Q: The target is a DUF4476 domain-containing protein from Prevotellaceae, possibly just one domain of it: MPYPYDIFCLNETDFSWLYNKVKKASFDSDKYSLLEVATLGCYYTCNQCARLMELFSFSDERLKALKLMSRHIVDPENAYSIYRVFTFDSDKDKAADMMQNARRR

The starting antibody Fv, numbered sequentially along each chain, is: VH: QVQLQQSGAELMKPGASVKISCKSTGYDLSYSFIEWIKQRPGHGLEWIGEILPLKSFINYNEKFKGKATFTADTSSNTAYMQLSSLTFEDSAVYYCARQSFLLPPFGFYYWGQGTSVTVSS VL: DIVMTQSPSSLSASLGGRVTITCKASQDVKTILGWYQHRPGKGPRLLIHYTSSRQPGIPSRFSGGGSGRDYSFNISNLEPEDIATYYCLQNLDNETFGGGTKLEIK

In silico complex, binder last:
Amino acid sequence: MPYPYDIFCLNETDFSWLYNKVKKASFDSDKYSLLEVATLGCYYTCNQCARLMELFSFSDERLKALKLMSRHIVDPENAYSIYRVFTFDSDKDKAADMMQNARRR
Amino acid sequence: QVQLQQSGAELMKPGASVKISCKSTGYDLSYSFIEWIKQRPGHGLEWIGEILPLKSFINYNEKFKGKATFTADTSSNTAYMQLSSLTFEDSAVYYCARQSFLLPPFGFYYWGQGTSVTVSS
Amino acid sequence: DIVMTQSPSSLSASLGGRVTITCKASQDVKTILGWYQHRPGKGPRLLIHYTSSRQPGIPSRFSGGGSGRDYSFNISNLEPEDIATYYCLQNLDNETFGGGTKLEIK
Repeated sequence: MPYPYDIFCLNETDFSWLYNKVKKASFDSDKYSLLEVATLGCYYTCNQCARLMELFSFSDERLKALKLMSRHIVDPENAYSIYRVFTFDSDKDKAADMMQNARRR
Repeated sequence: QVQLQQSGAELMKPGASVKISCKSTGYDLSYSFIEWIKQRPGHGLEWIGEILPLKSFINYNEKFKGKATFTADTSSNTAYMQLSSLTFEDSAVYYCARQSFLLPPFGFYYWGQGTSVTVSS
Repeated sequence: DIVMTQSPSSLSASLGGRVTITCKASQDVKTILGWYQHRPGKGPRLLIHYTSSRQPGIPSRFSGGGSGRDYSFNISNLEPEDIATYYCLQNLDNETFGGGTKLEIK
């Protein structure tokens, strides 16, 4: 029986599978539900996280998605990829706070 | 080992409804997509749709909207599919399958044994 | 919907021989494609996950490959237990099956 003791970010094949499941969900509540369940068992790069966030239209939705995933990002040094999904500096600041808070624990 | 145990064969009349059960042992089905698949005699496999029980997320193949209804009872670790307004074309073997989602790798199917539904006058 | 075109629909081969089954997708499925064995009276059995990854307990005489839209599945050293129908399944965008390949061994 395999134990997932090693932390793995999604390889591109598993990521493509998850991305399309989230994309196909018609309602944002379903998208969040899928991300919540997936994040129980997987980790992301900043780029992967940004790509999932881009499936949402508005900054507050993207920030909520980031909150769901932020403690499971393996390469937080690449957080610029995440900040680029926001137009306004105030939203980038909120995202930066989430990234900083995720690293504390 | 994950096992999916489906309910037994059903002999039905046209116009009736039938409910097929799919009980999971060895794995909590709440964290998996449960897939439903149809196979008519002499035909290939056809996807009906899926449910993620923890969040009650349901995705139907458009062809089966109105025909199939998915539910799940997480306390009994059992998923259900109801087929309504049965016709001869609903005579088939119906499979449930678990598609992994809690831990990568994703997308593995673990199949039940099948439930034969026969619709005859 | 992604259409999976599986070829051939049936095969007849000799014991110890080799067969190849192909699936062509209507669009790129990014290697998210599995190969399944289906014997009547049982549920289908996963042989190959993500194009080429054999499941535990599956003999090395079963193999898969491909990318993009074009995928293949091979069985070498055919044995009587290999009599079955074989299916590809893409599950990148919803789930669609190839039409199946019925294998007979003479």

A: Every structure and outcome here is a computed prediction, and none has been confirmed by experiment.

Q: Does binding get worse or better with heavy-chain K55Q plus light-chain K30S+Y50N?

A: Worse, the predictions say. Heavy-chain K55 forms a salt bridge with the target's E36, which glutamine reduces to a hydrogen bond. Light-chain Y50 rests against the target's T13 and D14 and hydrogen-bonds to D14, whereas the shorter asparagine reaches only T13. Light-chain position 30 is marginal either way, so the weaker hold on the target's acidic residues is the likelier cause.

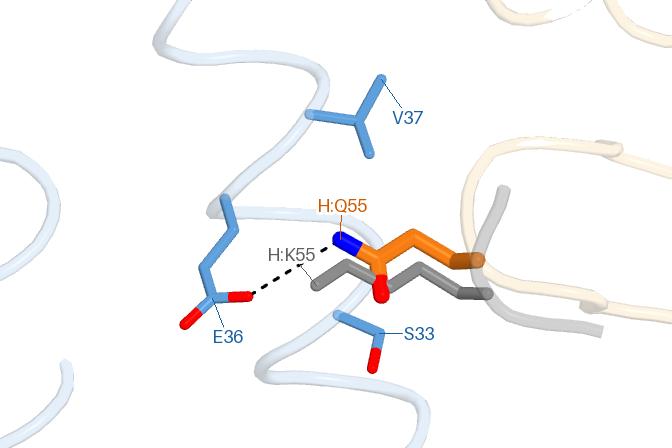
Heavy-chain K55Q beside the target's S33, E36 and V37, with the old side chain gray, the new one orange and target residues blue. Each close-up shows one of several predicted models, with close polar atoms joined by dashes; a bond that most other predictions lack is treated as absent in the text.

Q: Evaluate heavy-chain L52D plus light-chain L92F: better binder, worse binder, or equivalent?

A: A far worse binder, as modelled. In the baseline, heavy-chain L52 grazes the target's L34 and V37, and light-chain L92 lies against its S16 and N20. The mutant has no reliable placement on the target, so new contacts can't be read. A charge beside hydrophobic residues could be costly, as could the bulkier ring.

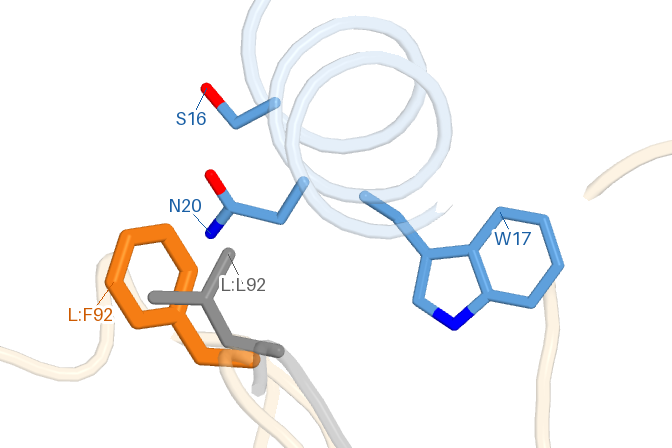
Light-chain L92F with the target's S16, W17 and N20.

Q: Is binding enhanced by heavy-chain F33L+L52F plus light-chain Y50F?

A: No, it is predicted to diminish. Heavy-chain F33 touches the target's W17, K21 and L34, and leucine gives up L34. Heavy-chain F52 gains contact along the target's S33, L34 and V37, but nearby heavy-chain K55 loses its salt bridge. Light-chain F50, lacking the hydroxyl, cannot hydrogen-bond to the target's D14. The added hydrophobic contact apparently fails to cover these losses.

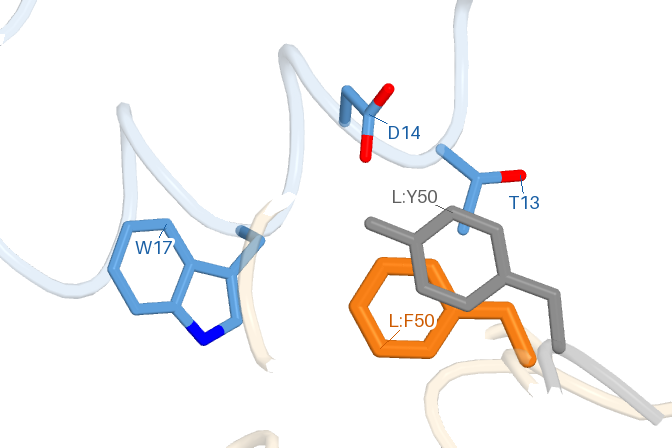
Light-chain Y50F with the target's T13, D14 and W17.

Q: With heavy-chain P105L plus light-chain I32N+Y50L, is binding tightened or loosened?

A: Greatly loosened, by the look of the prediction. Light-chain I32 nestles against the target's T13, S16 and W17, which polar asparagine only skims. Light-chain L50 loses the target's D14, as does heavy-chain position 105, where the contact was already faint. Heavy-chain L102 and L103 also leave the target's L40 and G41, suggesting that CDR-H3 shifts without the proline.

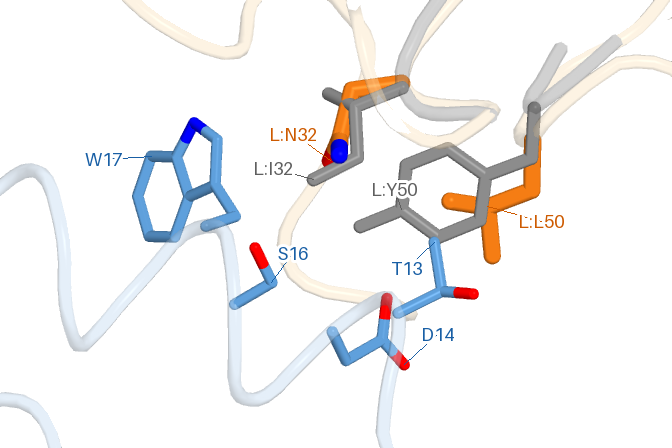
Light-chain Y50L+I32N with the target's T13, D14, S16 and W17.

Q: Does heavy-chain E50L+L52W plus light-chain Y50H give better affinity than the baseline has?

A: No, far poorer predicted affinity. Leucine cannot replace the salt bridge from heavy-chain E50 to the target's K21. Heavy-chain W52 covers the target's S33, L34 and V37, but, as with phenylalanine there, heavy-chain K55 loses its salt bridge, perhaps through crowding. Light-chain H50 keeps the hydrogen bond to the target's D14, so suspicion falls mainly on the lost charge pairs.

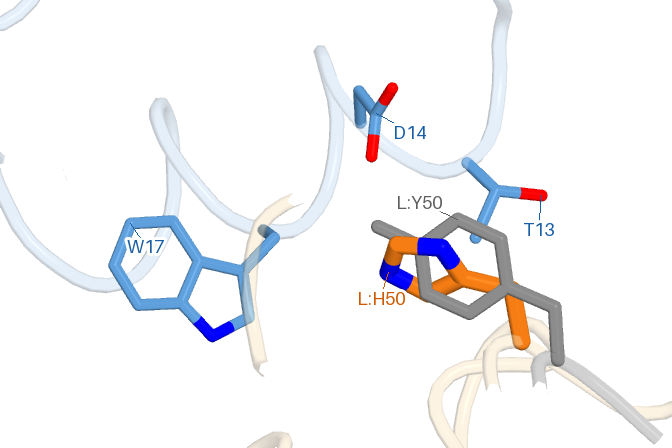
Light-chain Y50H with the target's T13, D14 and W17.

Q: Does heavy-chain F57V plus light-chain N94D weaken or strengthen binding?

A: It is expected to strengthen it. Light-chain N94 only brushes the target's K24, while aspartate, similar in size but charged, forms a salt bridge with it alongside light-chain D93. In CDR-H2, the compact heavy-chain V57 keeps phenylalanine's contact with the target's D30 and adds L34. Either change could supply the gain, and both enter the baseline.

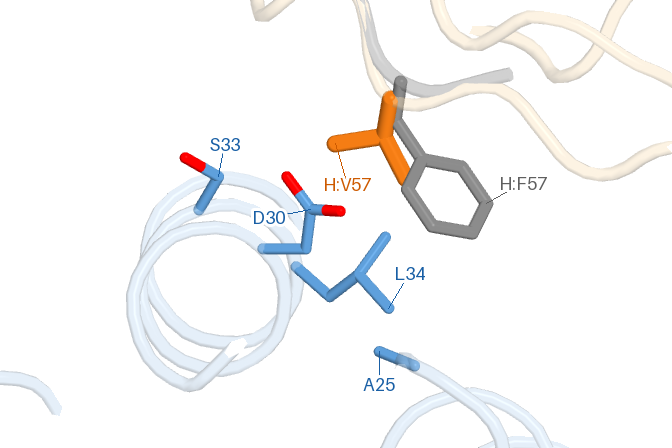
Heavy-chain F57V with the target's A25, D30, S33 and L34.

Q: Is binding worse or better with heavy-chain Y31P+L52M?

A: Most likely neither, on the predictions, so the baseline stands. Heavy-chain M52 meets the target's V37 just as leucine does, a fair swap of aliphatic side chains. Heavy-chain P31 gives up tyrosine's contact with the target's L40, while heavy-chain L54 and K55 settle onto V37. The lost contact seems either minor or compensated.

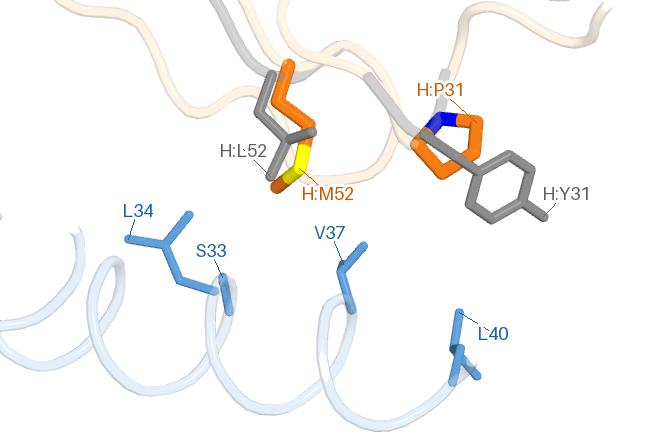
Heavy-chain L52M+Y31P with the target's S33, L34, V37 and L40.

Q: How does heavy-chain F101G+L103R rate: better, worse, or equivalent?

A: A worse binder, by prediction. Heavy-chain F101 fills a hydrophobic patch formed by the target's W17, L18, L34, V37 and A38, and glycine has no side chain to put there. Heavy-chain R103 only grazes the target's F8 and G41, where leucine sat against G41. Emptying the patch is probably the main cost, though it isn't tested alone.

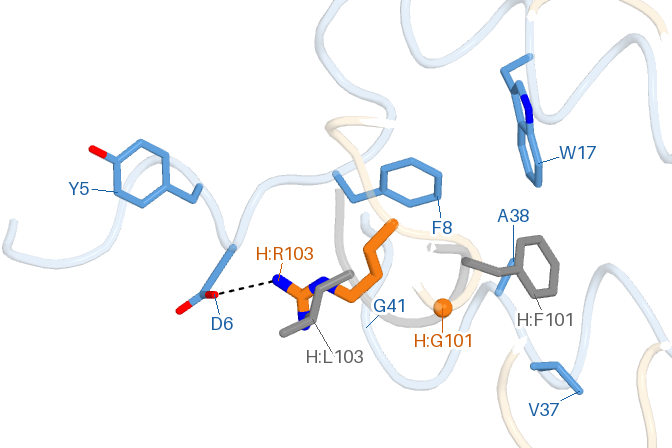
Heavy-chain F101G+L103R with the target's Y5, D6, F8, W17, V37, A38 and G41.

Q: Does heavy-chain F33A+P104D enhance binding?

A: No, predicted binding is greatly diminished, and the mutant finds no dependable pose. In the baseline, heavy-chain F33 lies against the target's W17, K21 and L34, and heavy-chain P104 against its L10 and C42. Alanine would leave a gap, and aspartate would bring charge to a nonpolar spot while freeing the loop's backbone. Either might be responsible.

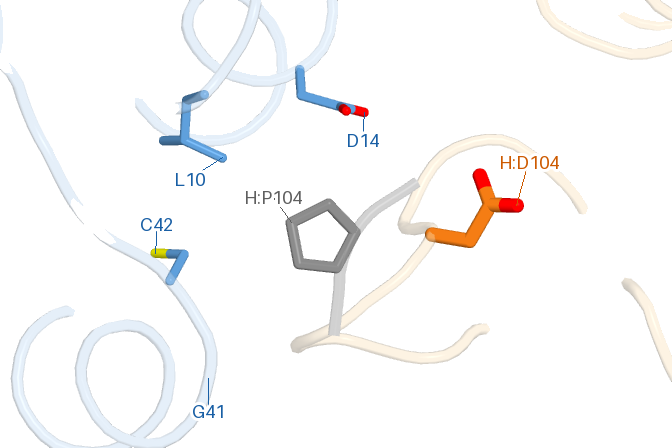
Heavy-chain P104D, laid onto the baseline's pose, with the target's L10, D14, G41 and C42.

Q: Is binding tightened or loosened with heavy-chain Y31H+L103Y?

A: Seemingly neither, as computed. Heavy-chain H31 touches the target's V37 where tyrosine touched L40, and heavy-chain Y103 rests on the target's G41 just as leucine does. Both positions appear to tolerate these rings without profiting from them, and the baseline stays.

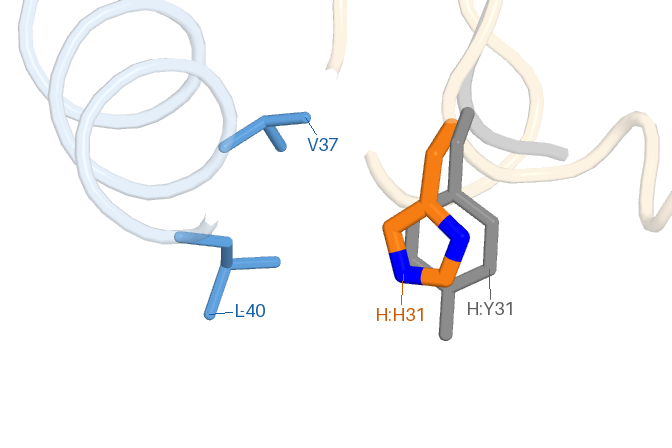
Heavy-chain Y31H with the target's V37 and L40.

Q: Does heavy-chain G107F plus light-chain D93Q have better affinity than the baseline?

A: No, about equal predicted affinity, so neither is kept. Light-chain Q93 loses aspartate's salt bridge to the target's K24, perhaps affordable because light-chain D94 is also there to meet that lysine. Heavy-chain G107 is only faintly in touch with the target's W17, and phenylalanine finds no lasting contact. Heavy-chain F106 also loses its backbone hydrogen bond to the target's D14, without evident net cost.

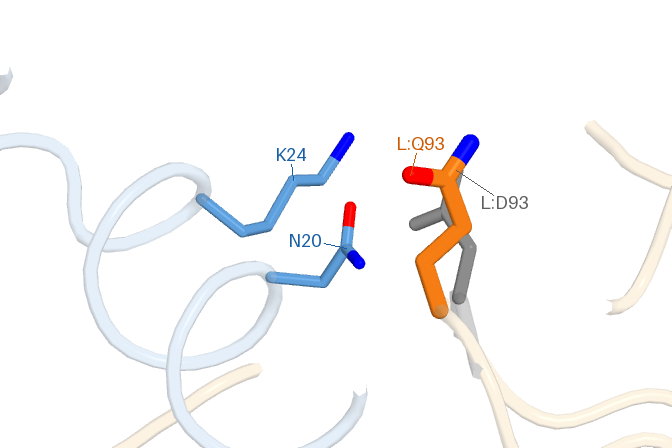
Light-chain D93Q with the target's N20 and K24.

Q: Does heavy-chain F106Q plus light-chain E95S weaken or strengthen binding?

A: It weakens it in the prediction. Heavy-chain F106 lies across the target's L10, D14 and W17, and light-chain E95 forms a salt bridge with its K21. Neither replacement keeps a stable contact. Glutamine lacks the broad nonpolar face and serine lacks the charge and reach, so both plausibly contribute.

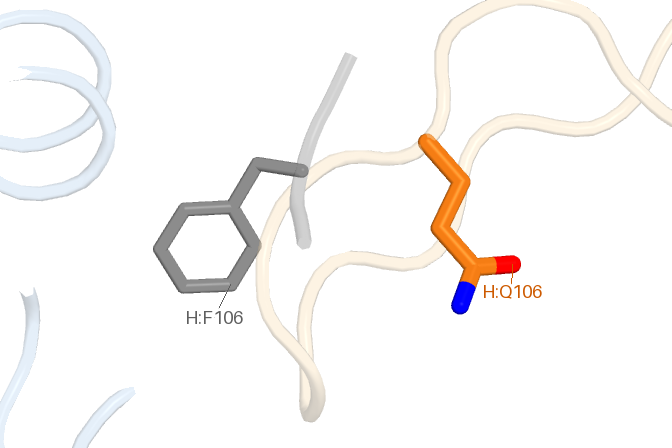
Heavy-chain F106Q, with the baseline laid onto the mutant's pose and no target residue near enough to draw.

Q: Does binding get worse or better with heavy-chain Q99D plus light-chain T31Y?

A: Much worse, going by the model. Heavy-chain Q99 touches and hydrogen-bonds to the target's W17, which the shorter aspartate hardly reaches. Light-chain T31 has only a faint contact with the target's T13, and tyrosine has none that lasts. Heavy-chain F106 also slips from the target's L10. A poorly paired charge beside the tryptophan may explain the size of the drop.

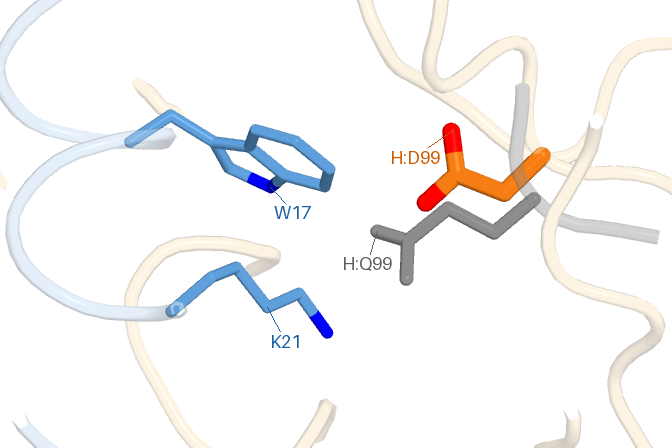
Heavy-chain Q99D with the target's W17 and K21.

Q: Evaluate heavy-chain L103K+P105L: better, worse, or equivalent?

A: A worse binder, as computed. Heavy-chain K103 meets the target's F8 in place of G41, and heavy-chain L105 loses proline's slight touch on its D14. Heavy-chain P104 leaves the target's L10, and light-chain I32 leaves its T13. These wider losses suggest again that the proline helps shape CDR-H3, though the lysine may share the blame.

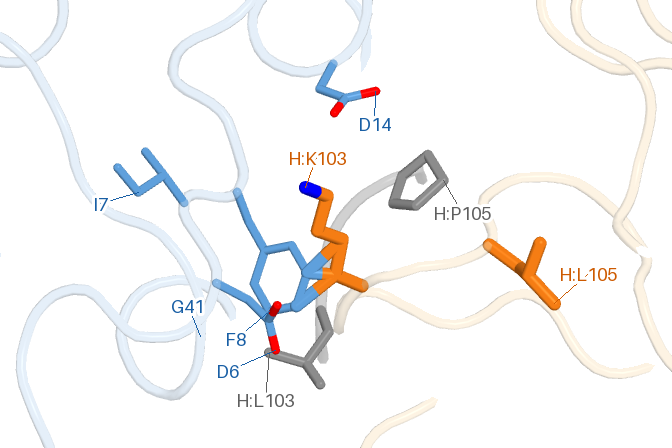
Heavy-chain L103K+P105L with the target's D6, I7, F8, D14 and G41.

Q: Is binding enhanced by heavy-chain P105G+F106Q?

A: No, diminished, according to the prediction. The backbone hydrogen bond to the target's D14 moves from heavy-chain position 106 to 105, but glutamine keeps only W17 among the ring's target contacts. Heavy-chain L103 and P104 also lose the target's G41 and L10. A floppier loop with less nonpolar surface probably fits less well.

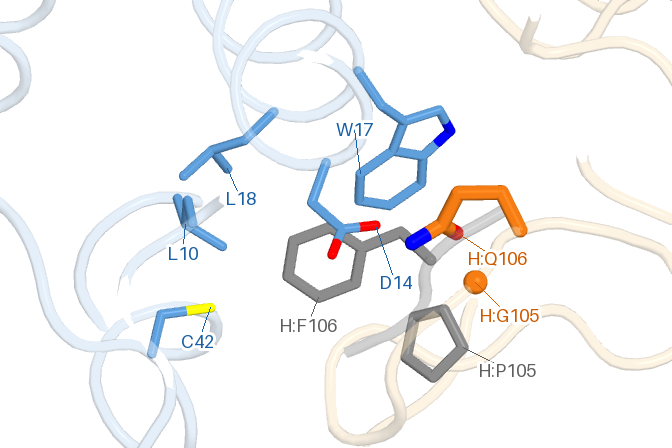
Heavy-chain F106Q+P105G with the target's L10, D14, W17, L18 and C42.

Q: With heavy-chain P104M+F106Y plus light-chain N91D, is binding tightened or loosened?

A: Loosened, by the look of the model. Heavy-chain Y106 leaves the target's L10 but makes new hydrogen bonds around T13 and D14, and light-chain D91 keeps asparagine's backbone hydrogen bond to the target's W17. Heavy-chain M104, however, loses proline's contacts with the target's L10 and C42. That loss, or the new charge near the tryptophan, may outweigh the extra bonds.

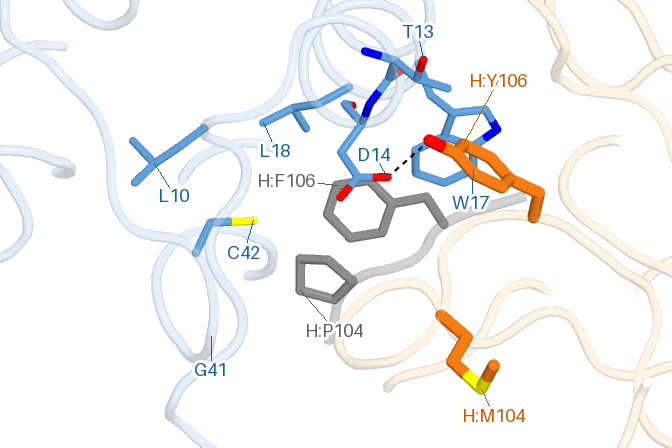
Heavy-chain F106Y+P104M with the target's L10, T13, D14, W17, L18, G41 and C42.

Q: Does heavy-chain L54Y+L102F plus light-chain K30M give better affinity than the baseline?

A: Yes, better predicted affinity. Heavy-chain L54 only skims the target's V37, whereas tyrosine lies along S33, E36 and V37 and hydrogen-bonds to E36. Heavy-chain F102 extends leucine's contact with the target's L40 to G41 and C42. Light-chain M30 settles on the target's S16, which lysine only grazed. Heavy-chain P104 and F106 leave the target's L10, but the wider coverage elsewhere seems to outweigh that. These changes share the credit and join the baseline.

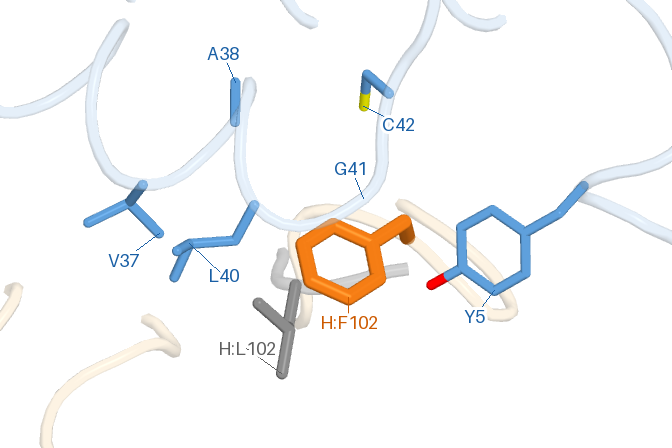
Heavy-chain L102F, with the previous baseline laid onto the mutant's pose, beside the target's Y5, V37, A38, L40, G41 and C42.

Q: Does heavy-chain Y109P plus light-chain N91T weaken or strengthen binding?

A: It is predicted to weaken it, though direct contacts don't explain why. Heavy-chain position 109 stays off the target, and light-chain position 91 only brushes the target's W17 with either residue. Heavy-chain F102, L103 and P105 lose the target's C42, P4 and D14 respectively, so proline may distort CDR-H3 from its base.

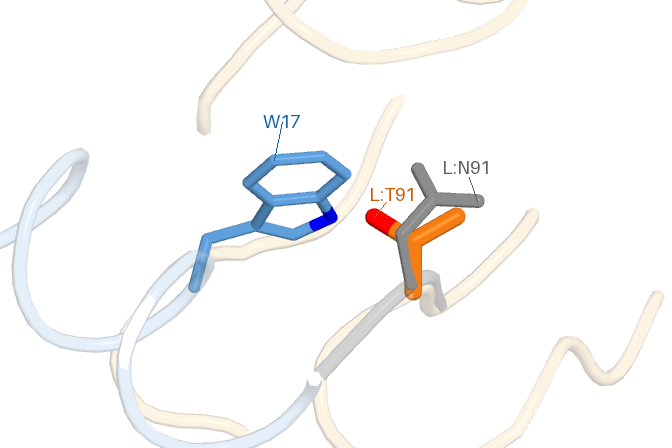
Light-chain N91T with the target's W17.

Q: Which design is best overall?

A: The one carrying heavy-chain L54Y+F57V+L102F plus light-chain K30M+N94D. It has a confidently modelled interface and is predicted to bind far better than the start: VH: QVQLQQSGAELMKPGASVKISCKSTGYDLSYSFIEWIKQRPGHGLEWIGEILPYKSVINYNEKFKGKATFTADTSSNTAYMQLSSLTFEDSAVYYCARQSFFLPPFGFYYWGQGTSVTVSS VL: DIVMTQSPSSLSASLGGRVTITCKASQDVMTILGWYQHRPGKGPRLLIHYTSSRQPGIPSRFSGGGSGRDYSFNISNLEPEDIATYYCLQNLDDETFGGGTKLEIK

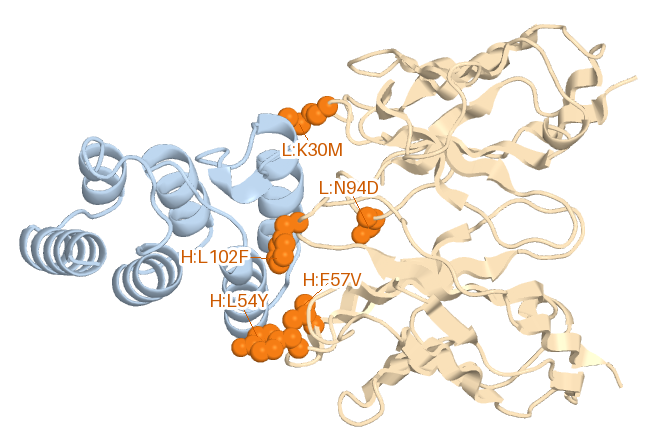
The whole final complex, with the target pale blue, the binder pale orange and side chains that differ from the start as orange spheres.

Q: What does this target want from a binder?

A: The predictions favor hydrophobic cover for the target's helical face around W17, L34 and V37, supplied by heavy-chain F33, F101 and F106 and light-chain I32, with heavy-chain Q99 neutral beside the tryptophan. They also favor rings at heavy-chain 54 and 102 to extend that cover toward the target's E36 and C42, compact valine at heavy-chain 57, and methionine at light-chain 30.

Around this core, they favor matching charges: heavy-chain E50 and light-chain E95 for the target's K21, aspartate at light-chain 94 for its K24, and heavy-chain K55 for its E36. Light-chain Y50 supplies a hydrogen bond to the target's D14. Heavy-chain 31 and light-chain 93 appear more forgiving.

They disfavor shrinking the core aromatics, putting rings or an acid at heavy-chain 52, placing positive charge at heavy-chain 103, and removing the prolines at heavy-chain 104 and 105. Since every mutant combines changes, each preference for a single position remains an inference.